The target is a DUF4367 domain-containing protein from Bacteroidota.

Target sequence: MKTQLKIFALFTLLLLYSCKENSDKVSKSNDADNEFLKTLVERQIGKSNYYISLPKDYVIEETNGEDFSVYHFYPADSTKKTDFSGGFYFGNHPSQFPPDSKSCTTENKKNRILGQDSNWTVYNCDGNYSVQTIIDSKSGENWNELLHIFGNTKSNKNLNNMLLIFSTMKKN

Starting sequence of the 72-residue minibinder: NGRPSPEDRAEFDELSRALRRILAERDLSDEERDELRRSQSRAGQMLFTGVIPPDHIRRALRRFAEVVERLQ

Backbone model:
Amino acid sequence: MKTQLKIFALFTLLLLYSCKENSDKVSKSNDADNEFLKTLVERQIGKSNYYISLPKDYVIEETNGEDFSVYHFYPADSTKKTDFSGGFYFGNHPSQFPPDSKSCTTENKKNRILGQDSNWTVYNCDGNYSVQTIIDSKSGENWNELLHIFGNTKSNKNLNNMLLIFSTMKKN
Amino acid sequence: NGRPSPEDRAEFDELSRALRRILAERDLSDEERDELRRSQSRAGQMLFTGVIPPDHIRRALRRFAEVVERLQ
Repeated sequence: MKTQLKIFALFTLLLLYSCKENSDKVSKSNDADNEFLKTLVERQIGKSNYYISLPKDYVIEETNGEDFSVYHFYPADSTKKTDFSGGFYFGNHPSQFPPDSKSCTTENKKNRILGQDSNWTVYNCDGNYSVQTIIDSKSGENWNELLHIFGNTKSNKNLNNMLLIFSTMKKN
Repeated sequence: NGRPSPEDRAEFDELSRALRRILAERDLSDEERDELRRSQSRAGQMLFTGVIPPDHIRRALRRFAEVVERLQ
């Protein structure tokens, strides 16, 4: 009885310890994502009714044509290292960007944006990552039915951070 | 840094001014208006995203210029 109880208690402690370690790893991963998201500030995308969360030291530059809008986000201070940059095209004539070279590797990732499932094309060109998708803009207008979203970075960490940023996009 | 070259930006701006004159002053068909707007849209997307190689930007600007020249 005493020996069985010690063995059972030890077994229970090991299970609890293992469960705690797995929970801690999952919590740390989610905590890192949540900590990154907390550093972001919601920004209006130009004069549109779309919003996205970006680091506070980023700006969004708007360029308009007759039937399209392009937005480019990048750090305001050009003297500092750029962790990531990218942009948005609203219009009816998006073109998927090609890889920089034939030696690039390509993969697909799934993510949600504007309440839709989206398929993201990722190029890895010798550690230079780009990511893009083309989706329904949900604008309800006929000149800007499509939204092309894209970003560039030089690390996997920042690739994942860009996907988190893009997931914050919303339409009011 | 991903910003357009001053030369490519200046060409896009000149072509866009010509586009606005054509739209205001010419009696274009719907197809001609759409072609003109599409060529500007493609050039603008490539020029202002900060991620497109110069060769692709120049091709888009050339196509935009060709449409403007034909419809002037």

The site spans target strands carrying T63, V70, Y89, H148 and F150, and loops that include G65 to F68 and H93 to S101. The binder faces it mainly with helix 2.

All structures and binding outcomes here are computational predictions rather than experimental measurements. Each candidate makes one or more substitutions in the incumbent, the best binder so far, and is compared with it.

## Candidate 1

Would S41->L be expected to raise or lower binding relative to the starting design?

Result: Lower it, most likely. Binder S41, on helix 2, rests against target F68 and hydrogen-bonds to target Y89. Leucine is larger and has no hydroxyl, so it may fit poorly here, though the variant yields no reliable bound structure to check. The starting design stays.

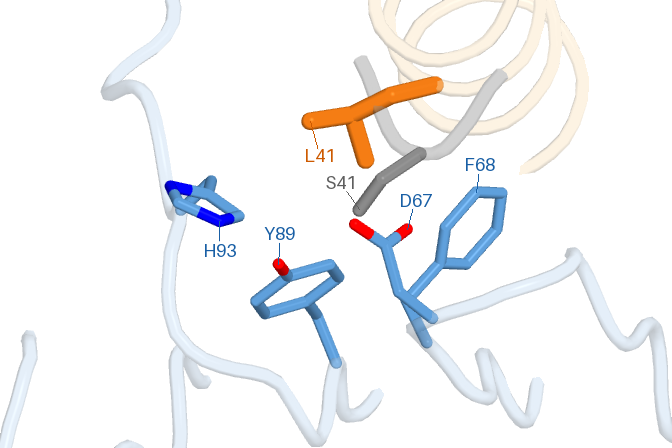
S41->L near target F68, Y89 and H93, with the old side chain gray, the new one orange and target residues blue. Only one of the repeated predictions is pictured each time, with dashes for its possible hydrogen bonds; a bond that most other predictions lack is treated as absent in the text.

## Candidate 2

Does T49->S weaken or strengthen the binder's grip?

Result: It strengthens the predicted grip. At the end of helix 2, serine touches target F97 and F150 as threonine does. Binder R20 gains a salt bridge to target E66, which binder L23 no longer touches, and binder V51 reaches target F150. Shedding a methyl group may let the helix settle better against the aromatic rings. This becomes the incumbent.

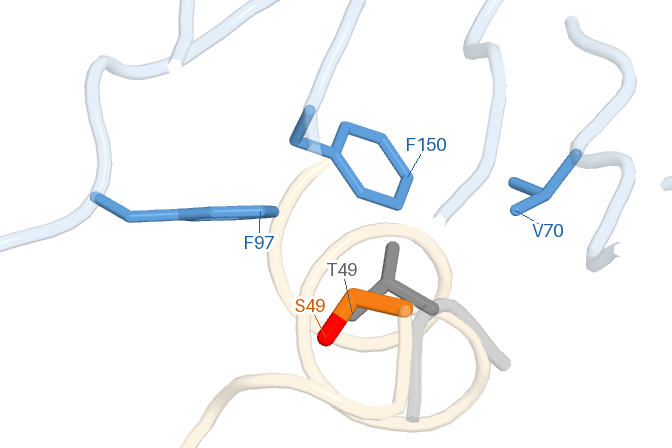
T49->S beside target V70, F97 and F150.

## Candidate 3

Is the R37->T variant a poorer binder than the incumbent?

Result: Yes, it is predicted to be poorer. On helix 2, arginine's packing against target D67 gives way to a threonine hydrogen bond. Binder L23 regains target E66, while binder V51 loses target F150. Removing a positive charge beside an acidic loop plausibly costs more than the new bond returns. R37 stays.

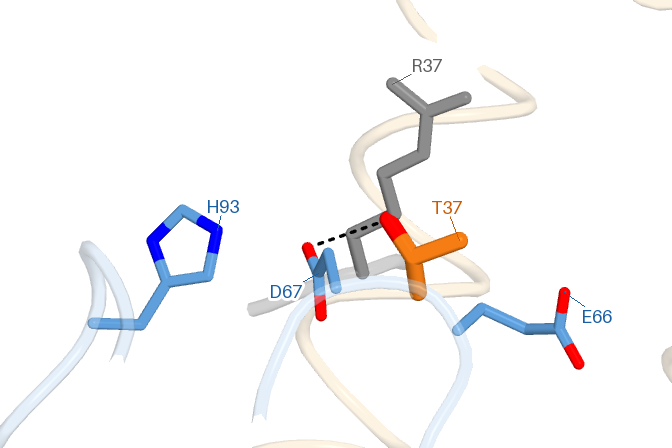
R37->T beside target E66, D67 and H93.

## Candidate 4

Does Q40->H enhance binding?

Result: Yes, it enhances modelled binding. Histidine keeps this helix 2 position against target E66 and F68 but gives up glutamine's hydrogen bond to the E66 backbone. Binder R37 also gains contact with target H93. The flat ring may fit this loop well enough to outweigh the lost bond. H40 is carried forward.

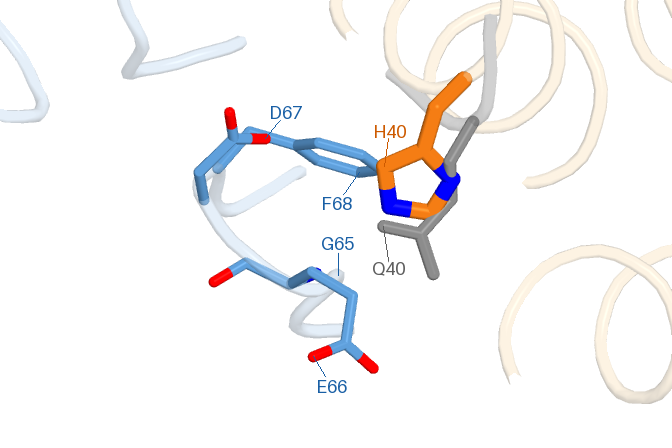
Q40->H beside target G65, E66, D67 and F68.

## Candidate 5

Should F48->L + H56->Q be a priority when choosing binders to make?

Result: No, predicted binding falls. Leucine on helix 2 still meets target T63 and V70, and position 56 on helix 3 still only grazes target P98 to D100. Binder Q45 and V51 even gain contacts, so the contact pattern does not explain the decline. Leucine may cover the strands less fully than phenylalanine, but neither substitution is tested alone. Neither is kept.

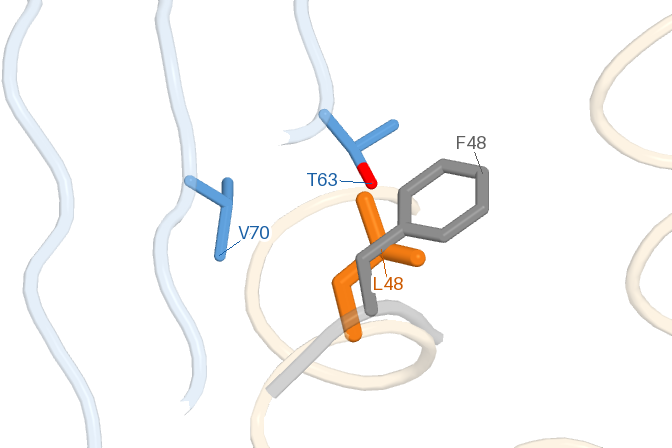
F48->L beside target T63 and V70.

## Candidate 6

Relative to the incumbent, would Q45->L + F48->L be expected to raise or lower binding?

Result: Lower it, most likely by a large margin. On helix 2, L45 keeps target Y89 and F97 and adds P94, S95 and F150, but loses glutamine's hydrogen bond to target H148. Binder L48 retains target T63 and V70, while binder M46 loses target F97. Leaving the histidine without its polar partner may be costly, although F48->L could share the blame. The incumbent stands.

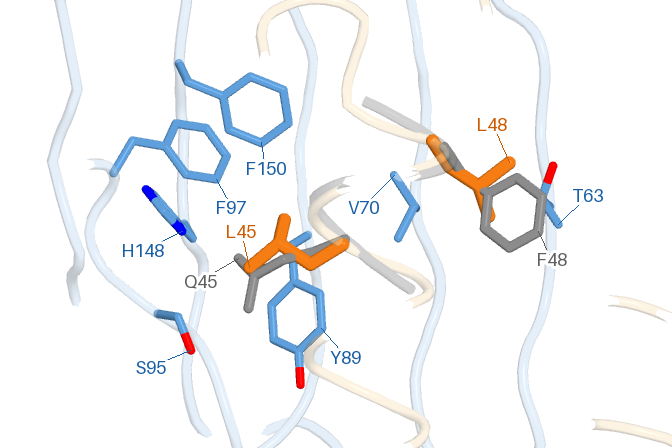
Q45->L + F48->L among target T63, V70, Y89, F97 and H148.

## Candidate 7

Does V51->Y weaken or strengthen the hold on the target?

Result: It weakens the computed hold. In the loop after helix 2, tyrosine keeps valine's contacts with target F150 and N152 and adds a hydrogen bond to target S85. However, binder S49 loses target F97, suggesting that the bulky ring disturbs neighbouring packing. V51 stays.

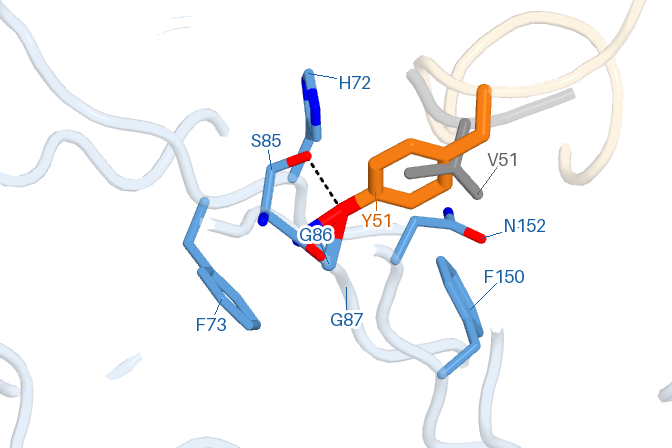
V51->Y near target S85, F150 and N152.

## Candidate 8

Is the N1->M variant a poorer binder than the incumbent?

Result: No, it is predicted to be about equivalent. At the binder's N-terminus, asparagine only brushes target H72, whereas methionine lies against target Y74. Binder V51 also picks up target F97. A chain end may be too mobile to profit from added packing. The substitution is not kept.

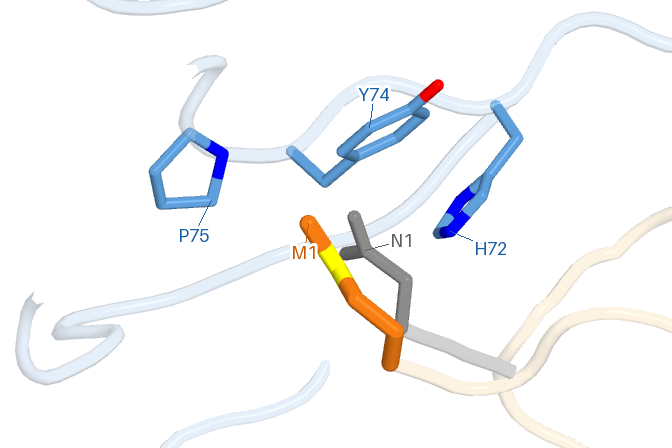
N1->M near target H72, Y74 and P75.

## Candidate 9

Does R42->K + D55->R enhance binding?

Result: Yes, predicted binding improves. Lysine on helix 2 preserves arginine's contact with target S95. On helix 3, where D55 has no steady partner, R55 hydrogen-bonds to the backbone of target D100. Binder Q45 also gains packing against target H148, and binder V51 against target F97. Reversing the charge near an aspartate may help, but neither substitution can be credited alone. Both enter the incumbent.

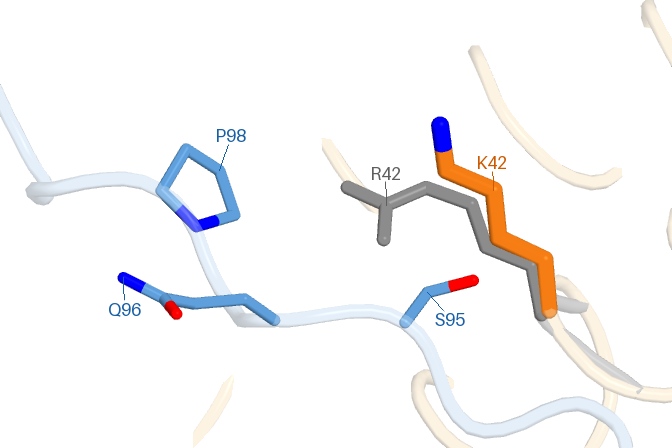
R42->K near target S95, Q96 and P98.

## Candidate 10

Does N1->S + R55->E deserve priority among binders to make?

Result: Not particularly; expected binding is about unchanged. The previously unengaged N-terminus now skims target S85, while E55 on helix 3 loses the bond to target D100. Binder R3 gains a salt bridge to target E61 and binder M46 meets target P98, but the packing just gained by binder Q45 and V51 disappears. These shifts may cancel, and the R55 bond appears dispensable in this combination. The incumbent keeps N1 and R55.

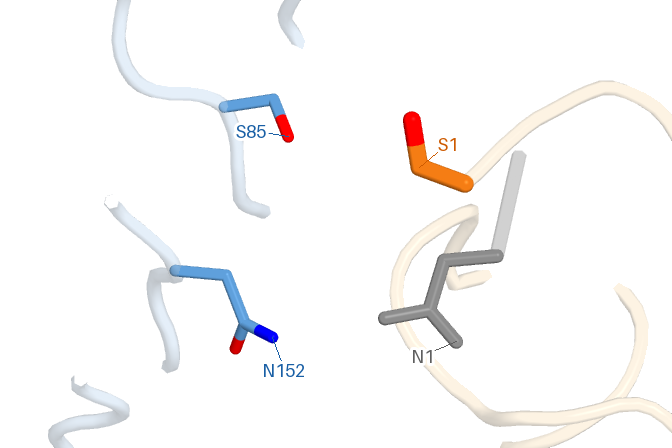
N1->S near target S85 and N152.

## Candidate 11

Would M46->F be expected to raise or lower binding?

Result: Neither; it would likely leave binding much the same. Methionine on helix 2 touches target F97, and phenylalanine extends this to target S95 and P98. Binder S41 gains a hydrogen bond to the target H93 backbone, but binder R3, R37 and S41 lose interactions with target Y74, H93 and Y89, respectively. Gains and losses seem to balance, and M46 stays.

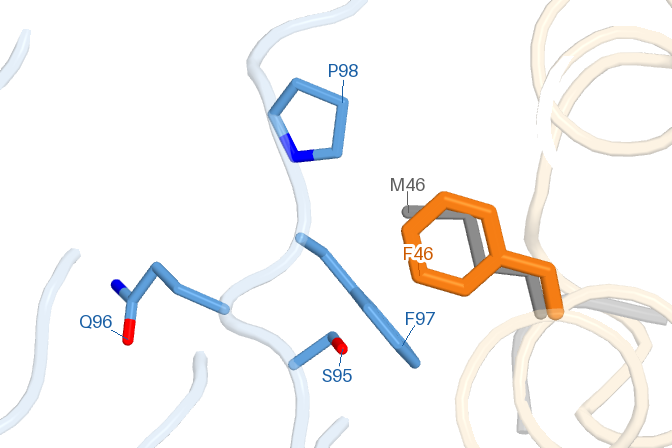
M46->F beside target S95, F97 and P98.

## Candidate 12

Does G44->L weaken or strengthen the binder's grip?

Result: It greatly weakens the predicted grip. Binder G44, on helix 2, makes only glancing contact with target F68 and V70. With leucine, no dependable binding arrangement emerges. Glycine probably allows a close approach that a large side chain blocks, so sparse contact need not mean spare room. G44 stays.

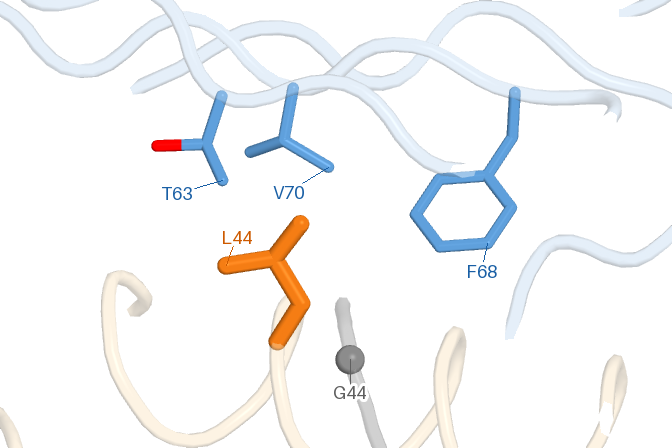
G44->L near target T63, F68 and V70.

## Candidate 13

Is the Q45->R variant a poorer binder than the incumbent?

Result: Yes, it is modelled as poorer. Arginine on helix 2 keeps contact with target Y89, F97, H148 and the S95 backbone, and adds packing on target P94 and S95 and another hydrogen bond to S95. Yet the hydrogen bond to target H148 goes, and binder K42, V51 and H56 lose contacts with the target loop. Leucine at 45 loses the same bond, which suggests that it matters more than extra packing. Q45 stays.

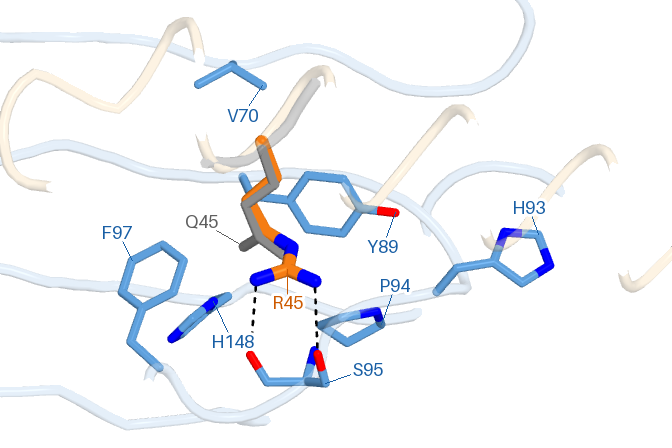
Q45->R among target Y89, S95, F97 and H148.

## Candidate 14

Does G50->Y enhance binding?

Result: No, it reduces computed binding. This binder loop glycine scarcely reaches target H72, whereas tyrosine lies against it and hydrogen-bonds to target E61. Binder R3 and Q45 gain contacts too, but Q45 loses packing against target H148, and binder V51 loses target F97 and F150. The loop may be drawn away from more valuable partners. G50 stays.

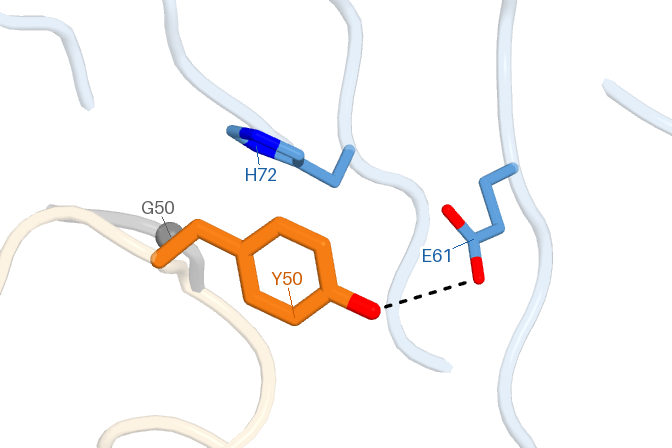
G50->Y beside target E61 and H72.

## Candidate 15

Should H40->W + S49->W be prioritized?

Result: No, predicted binding falls sharply. In the incumbent's helix 2, H40 rests on target G65, E66 and F68, and S49 on target F97 and F150. The double tryptophan variant cannot be placed on the target with confidence. Crowding is a plausible cause, at either position or both. The pair is not kept.

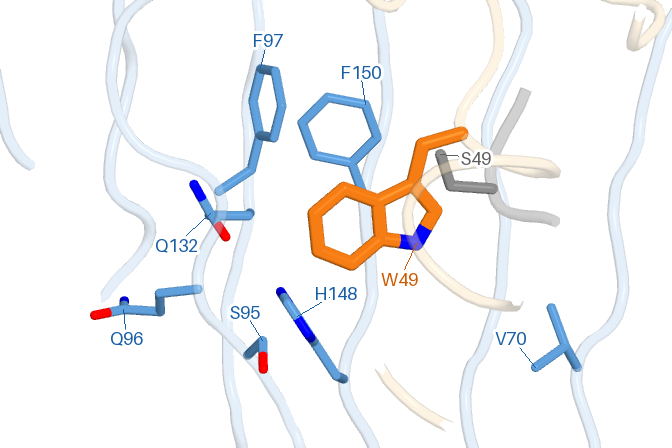
S49->W near target V70, F97, H148 and F150.

## The best design and what the target favors

Candidate 9 is the overall best. It carries Q40->H + R42->K + T49->S + D55->R, has a confidently modelled interface, and is predicted to bind far better than the start.

Final sequence: NGRPSPEDRAEFDELSRALRRILAERDLSDEERDELRRSHSKAGQMLFSGVIPPRHIRRALRRFAEVVERLQ

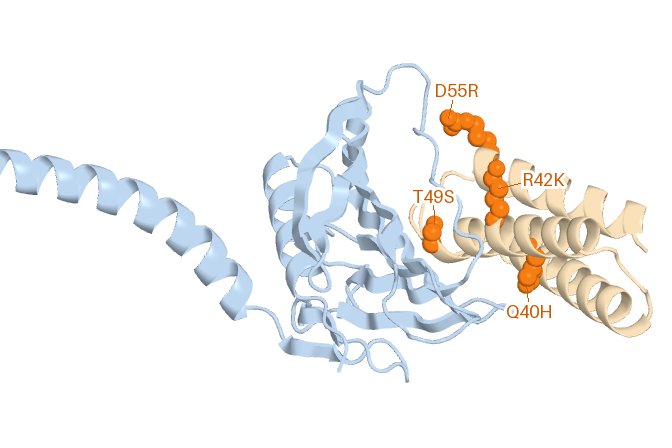
The final complex, with the target pale blue, the binder pale orange and side chains that differ from the start as orange spheres.

The predictions favor an interface carried by binder helix 2 and the following loop, with small residues where the fit appears tight: serine at 41 and 49, glycine at 44 and 50, and valine at 51. They favor arginine at 37 and histidine at 40 against the target's acidic E66 and D67 loop, and glutamine at 45 to hydrogen-bond with target H148. Phenylalanine at 48 over target T63 and V70, and the binder's K42 and R55, have support only from paired substitutions. Binder positions 1 and 46 tolerate the alternatives tried.

The predictions argue against adding bulk at the small positions, removing the charge at 37, or trading the hydrogen bond at 45 for broader contact.